Researcher: The target is a transcriptional regulator, possibly just one domain of it: MSDVVKVVIGDRLGKGQAVARGVEAAGGVAILIPGMAADLRVGDVMHSEQADLGIAFCGSGGAGALMAANKYGYKVEHHLRSVEAGVTALRNGARVLGFGFLDTEELGRRLVEEYRRLKAEGKT

The starting nanobody, numbered sequentially along the chain: QVQLVESGGALVQPGGSLRLSCAASGFTLSDYTTRWYRQAPGKEREWVAGMGLFTGVISYEDSVKGRFTISRDDARNTVYLQMNSLKPEDTAVYYCNVVGTESYWGQGTQVTVSS

Folding the sequences together gives this model.
Amino acid sequence: MSDVVKVVIGDRLGKGQAVARGVEAAGGVAILIPGMAADLRVGDVMHSEQADLGIAFCGSGGAGALMAANKYGYKVEHHLRSVEAGVTALRNGARVLGFGFLDTEELGRRLVEEYRRLKAEGKT
Amino acid sequence: QVQLVESGGALVQPGGSLRLSCAASGFTLSDYTTRWYRQAPGKEREWVAGMGLFTGVISYEDSVKGRFTISRDDARNTVYLQMNSLKPEDTAVYYCNVVGTESYWGQGTQVTVSS
């Protein structure tokens, strides 16, 4: 049985490509949603694909995350500004994470690694 | 209409070779993460090989490494699994799978390696 971490990413204006590479490098599967409103679709795709994590990139840092929380009850943190803030949000139970401009391979890798640790500990 | 159709499954002798095909229609295969799975009788479906969409990294389950090769022909919108040095334990139904904003599975193709 595959234990692959599945991550949905809003690829707004080219944001999310590096994170997607980081997710893959850590052994996860990335689903990239393109387009200007991609962050607003993260919750829908997470739900339909039964993904483990969602990442929303937008200037507001919040609209896509709020839609996910309201529509499907996902726990959300937004306005995240660092990899460490994202990792801490996962430890606090958030599964949809909103960032402005942190499209890096390190972010993708670190989030998958931390989610896998939490899952092994029974905390997901 | 979206479809994945596997073909190429057959009965072969141990040590033989087969090439499985998975033809996609209704979408562009190279826009998706592509994987091969197999399911032996009485067992759970297991991952066999994958082709990373974003990194281009190809990976294999340990027991098939060096014997199986995944590849893709973009002009034919088809992914392949070349299976060499086949063993009785490779007997299974083989499935292709794509993952994206929508995910699809093929119907499966039966591979039987008789000793």

Modeller: Every structure and outcome here comes from computation, with nothing measured in a lab.

Researcher: Give a verdict on F54V in the binder: tighter, looser, or the same predicted binding?

Modeller: Much looser. Phe54, in CDR2, rests against the target's Ala20, Arg21, Glu24, Ala30 and Leu32, and its backbone hydrogen-bonds to Glu24. With valine, the complex cannot be modelled reliably. A short, branched side chain probably cannot cover the patch between helix and strand as the ring does.

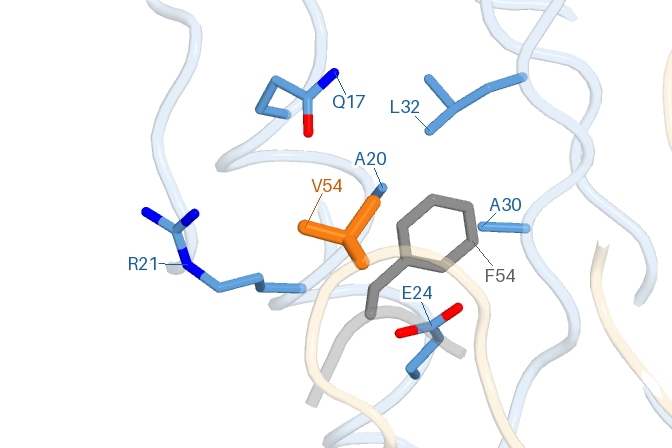
F54V near target Ala20, Arg21, Glu24 and Leu32, with the old side chain gray, the new one orange and target residues blue. Only one of the repeated predictions is pictured each time, with dashes for its possible hydrogen bonds; the text goes by what most predictions agree on, which may be fewer bonds.

Researcher: Before I order T55G with V99S, is the pair predicted to hurt binding?

Modeller: Yes, badly. Thr55 in CDR2 lies against target Arg21 and Glu24, hydrogen-bonding to the latter, while Val99 in CDR3 meets target Val29 and Ile31. The mutant has no dependable placement. Glycine removes a hydroxyl and serine gives up hydrophobic surface, so either could be responsible.

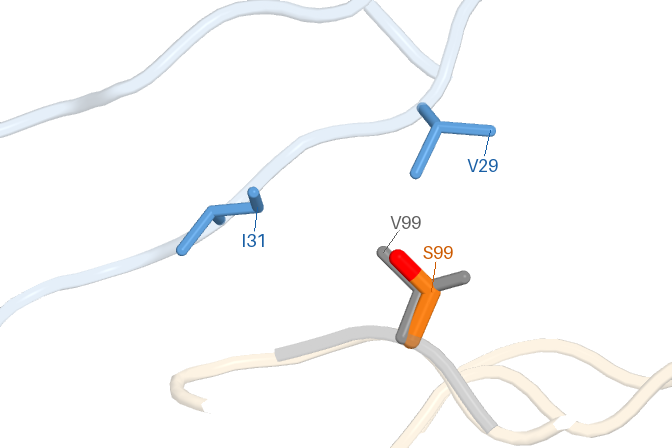
V99S overlaid on the earlier pose, beside target Val29 and Ile31.

Researcher: Is the binder improved by T101Y?

Modeller: It appears not; predicted binding worsens sharply. Thr101 in CDR3 touches target Ile33, and tyrosine leaves the binding mode uncertain. The ring may be too large for this spot.

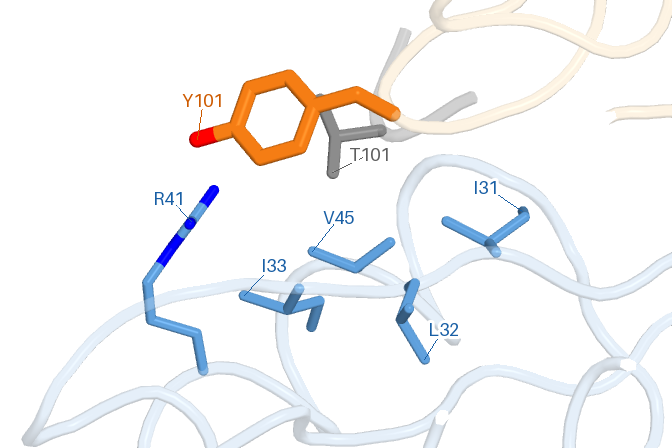
T101Y overlaid on the earlier pose, near target Ile33, Arg41 and Val45.

Researcher: Is G100P expected to increase affinity?

Modeller: No; a large decrease is expected. Gly100 only grazes target Ile31 and Glu49, so its contacts explain little, yet no convincing complex forms with proline. CDR3 may need a backbone shape that proline's ring forbids.

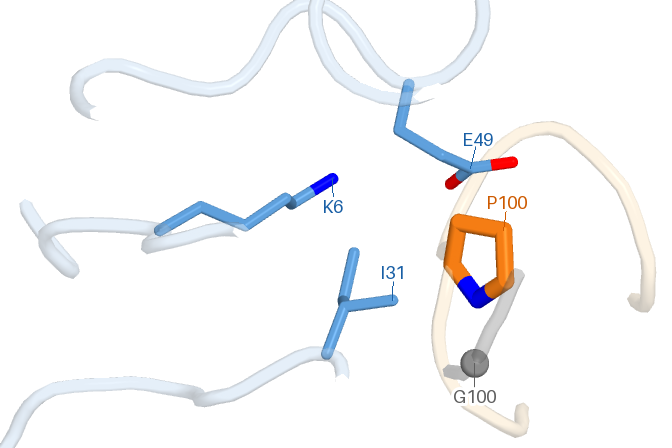
G100P overlaid on the earlier pose, near target Lys6, Ile31 and Glu49.

Researcher: I only have budget for predicted improvements. Does F54Y with G100A qualify?

Modeller: It doesn't; modelled binding falls steeply, and the pose becomes unreliable. Tyrosine brings a hydroxyl to the largely nonpolar patch under Phe54, and alanine adds a methyl where Gly100 skims the target. This mutant cannot separate their effects.

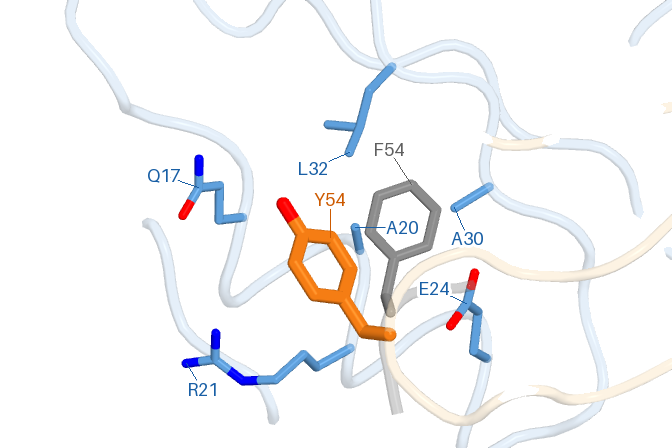
F54Y among target Ala20, Arg21, Glu24, Ala30 and Leu32.

Researcher: Does L53Y show enhanced predicted affinity over the current lead, still the starting design?

Modeller: No, greatly diminished. Leu53 in CDR2 hydrogen-bonds to target Glu24 through its backbone, which tyrosine could also do, so that contact doesn't explain why the mutant finds no clear pose. Perhaps the bulky ring disturbs the loop.

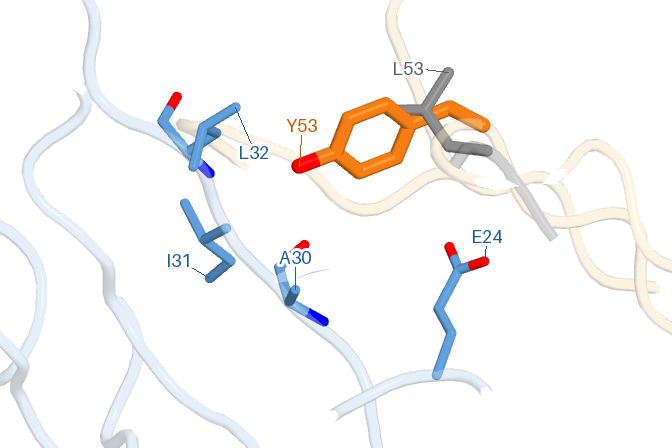
L53Y overlaid on the earlier pose, near target Glu24, Ala30 and Leu32.

Researcher: What is the predicted verdict on V99L: tighter, looser or the same?

Modeller: Far looser. Val99 sits against Val29 and Ile31 on a target strand, but with leucine the nanobody cannot be placed with confidence. Both are hydrophobic, which suggests that valine's compact shape matters.

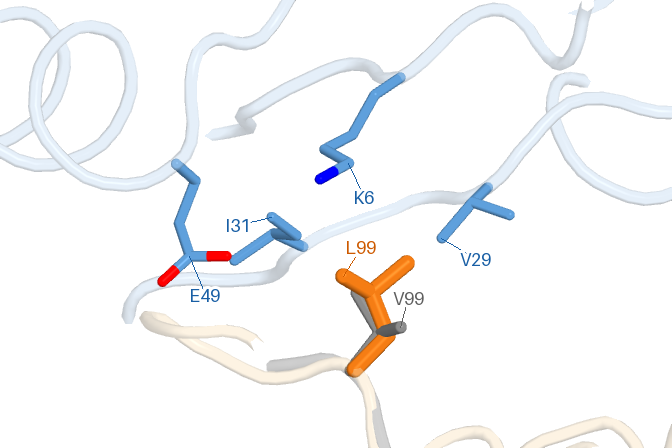
V99L overlaid on the earlier pose, beside target Val29 and Ile31.

Researcher: Before F54Y alone goes on the order sheet, is it expected to hurt binding?

Modeller: Yes, severely, again without a trustworthy pose. The added hydroxyl is enough, with no change at Gly100. It may crowd the target around Ala20, Ala30 and Leu32, or be buried without a partner.

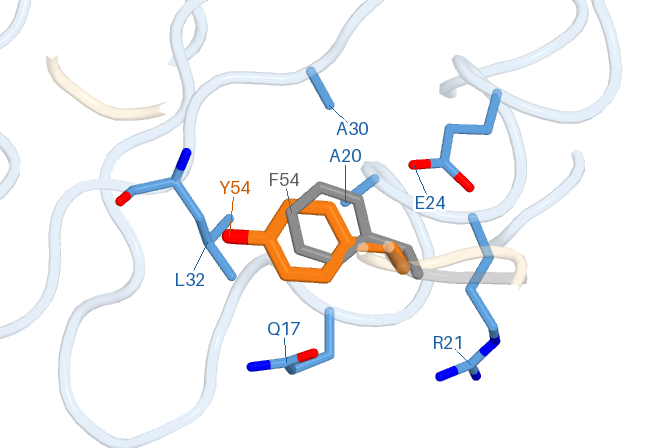
F54Y overlaid on the earlier pose, near target Ala20, Ala30 and Leu32.

Researcher: Is the binder improved by G52K with E102R?

Modeller: It appears so, with a large predicted gain. Gly52 in CDR2 hardly reaches target Glu24, whereas Lys52 lies along it and hydrogen-bonds to the backbone of target Gly28. In CDR3, Arg102 only brushes target Glu49, as Glu102 does. Both changes put positive charge near acidic residues, and although the new contacts are lysine's, either could contribute. This becomes the current lead.

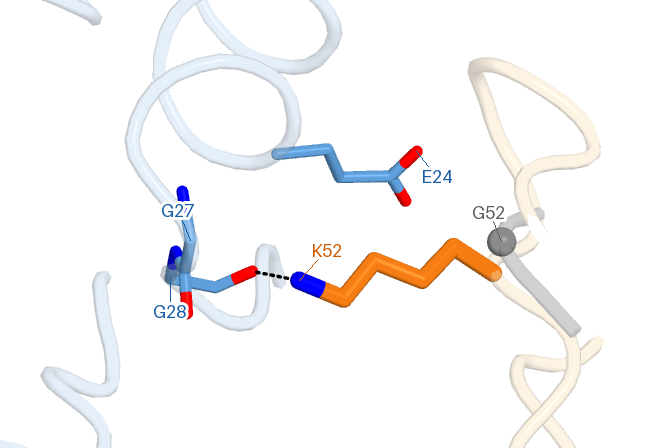
G52K beside target Glu24, Gly27 and Gly28.

Researcher: Is adding L53Q expected to increase affinity?

Modeller: Yes, an increase is expected. Gln53 keeps the backbone hydrogen bond to target Glu24, and neighbouring Lys52 now also meets target Val29. Glutamine makes no new contact itself, so it may help by letting the loop settle. It joins the current lead.

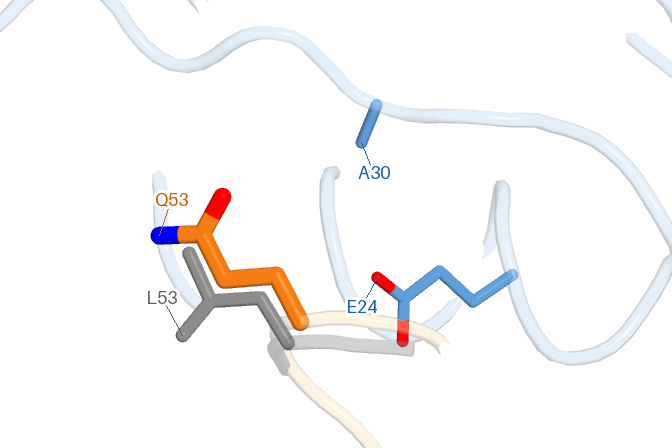
L53Q near target Glu24 and Ala30.

Researcher: Does the reversion K52G qualify for my budget?

Modeller: It doesn't; predicted binding drops a long way. Lysine's packing against target Glu24 and Val29 gives way to a faint touch on Glu24, and the binder's Thr55 also loses its packing there. Since Arg102 is still present, this shows that Lys52 matters in its own right, and it stays.

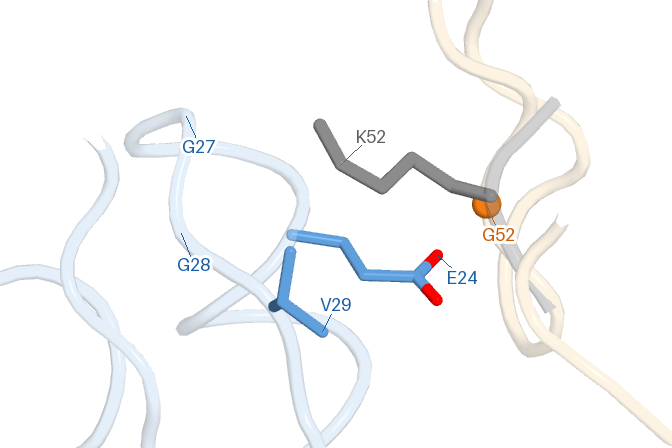
K52G near target Glu24, Gly28 and Val29.

Researcher: Does F54Y with T101I show enhanced computed affinity over the current lead?

Modeller: No, much diminished, with no well-defined complex. In the current lead, Phe54 also reaches target Gln17, and Thr101 still meets target Ile33. F54Y alone is very damaging in the starting design and could account for this, so isoleucine cannot be judged.

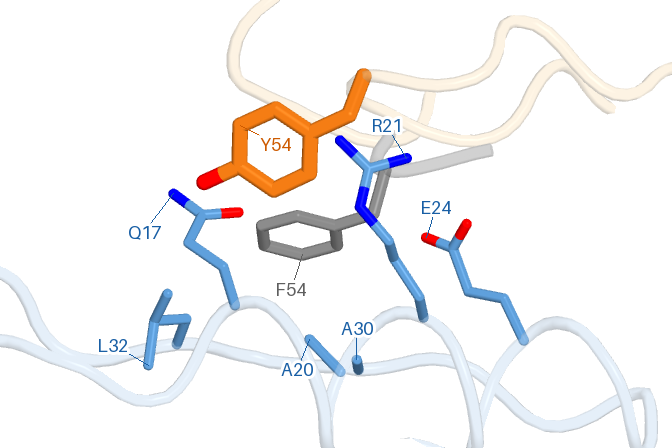
F54Y overlaid on the earlier pose, near target Gln17, Ala20 and Leu32.

Researcher: And G100P in the current lead: tighter, looser or the same in the prediction?

Modeller: Much looser, and the placement is again uncertain. Gly100 still makes only glancing contact with target Ile31 and Glu49. The gains elsewhere don't rescue proline, which fits a problem with the loop's backbone.

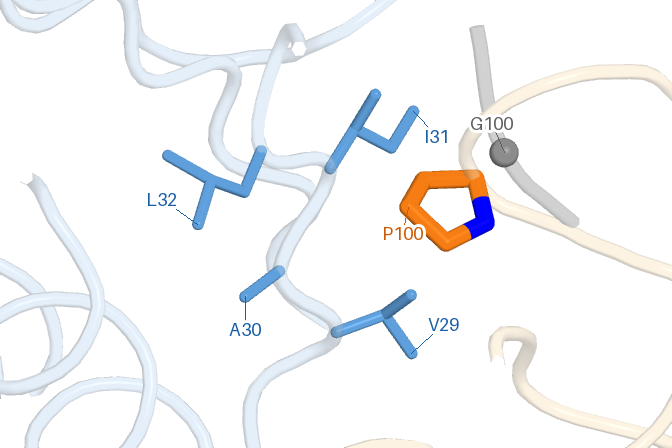
G100P overlaid on the earlier pose, near target Val29 and Ile31.

Researcher: Before I order F54L with T101K, are they predicted to hurt binding?

Modeller: Yes, heavily, and no credible pose emerges. Leucine removes the ring that covers target Ala20 and Leu32, while lysine puts a long, charged side chain by target Ile33. Either might be at fault.

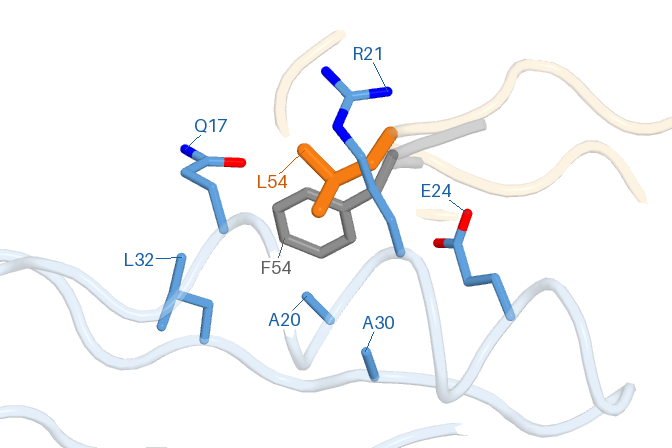
F54L overlaid on the earlier pose, near target Ala20, Arg21 and Leu32.

Researcher: Is the binder improved by F54L alone?

Modeller: It appears not; predicted binding is far weaker and the arrangement unresolved. Hydrophobicity alone seems insufficient to replace Phe54's contacts with the target's helix and strand. Taken with valine and tyrosine, this points to a site that fits a flat, unsubstituted ring.

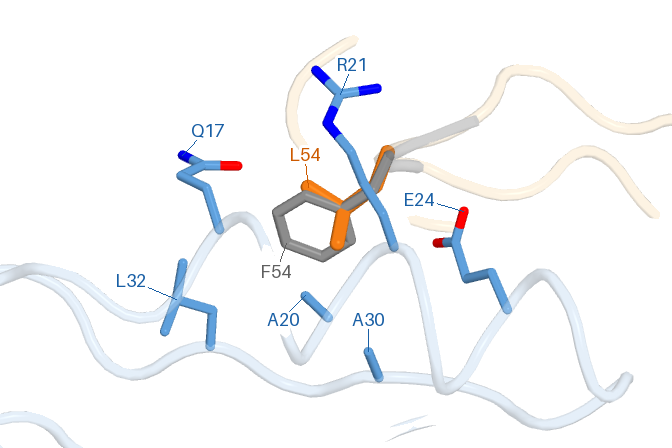
F54L overlaid on the earlier pose, near target Glu24, Ala30 and Leu32.

Researcher: Is T101V expected to increase affinity?

Modeller: Yes, a gain is expected. Val101 touches target Ile33 just as threonine does. Trading a hydroxyl for a methyl probably suits that hydrophobic neighbour without adding tyrosine's bulk. The current lead takes this change.

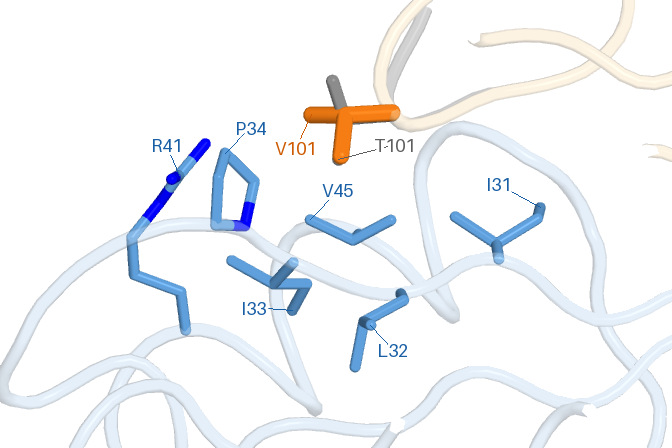
T101V beside target Ile33, Pro34 and Val45.

Researcher: Does V57I qualify for my budget?

Modeller: It qualifies; modelled binding goes up. Val57 in CDR2 has no consistent contact with the target, while Ile57 just reaches Glu24 and Ala25 on its helix. The extra carbon may fill a little space at the rim, though so light a touch explains the gain only weakly. It is kept.

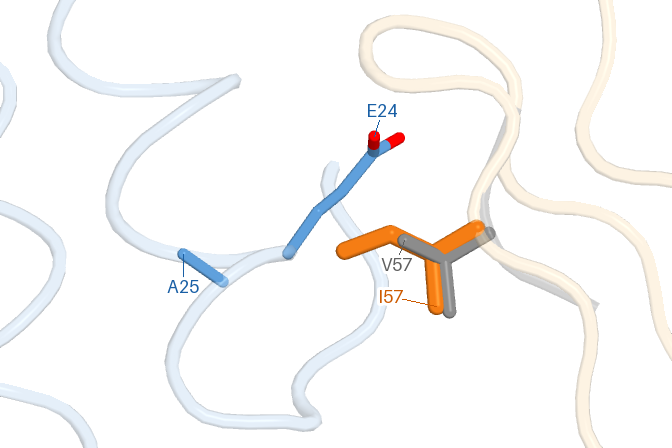
V57I near target Glu24 and Ala25.

Researcher: Which design is best overall, and what does this target want?

Modeller: The best carries G52K, L53Q, V57I, T101V and E102R, and is predicted to bind far better than the start, with a confidently modelled interface: QVQLVESGGALVQPGGSLRLSCAASGFTLSDYTTRWYRQAPGKEREWVAGMKQFTGIISYEDSVKGRFTISRDDARNTVYLQMNSLKPEDTAVYYCNVVGVRSYWGQGTQVTVSS

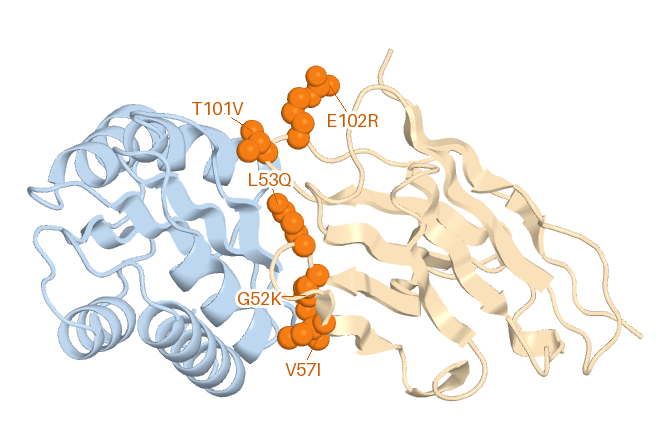
The final complex, with the target pale blue, the binder pale orange and the changed side chains as orange spheres.

The predictions favor a CDR2 gathered around target Glu24, with hydrogen bonds from the backbones of Gln53, Phe54 and Thr55 and from Thr55's side chain. Binder position 54 wants phenylalanine over target Ala20, Ala30 and Leu32. Position 52 favors lysine, long enough to lie along target Glu24 and Val29 and reach the Gly28 backbone. Glutamine at 53 and isoleucine at 57 help less directly.

In CDR3, they favor compact hydrophobic side chains: Val99 against target Val29 and Ile31, and Val101 against target Ile33. The binder's Ser103 hydrogen-bonds to target Glu49, and its Thr33 and Trp47 meet target Val29 and Met1, though none of these three is varied. Arg102's own contribution is unknown.

In the binder, they argue against valine, leucine or tyrosine at 54, tyrosine at 53 or 101, leucine at 99, proline at 100 and glycine at 52.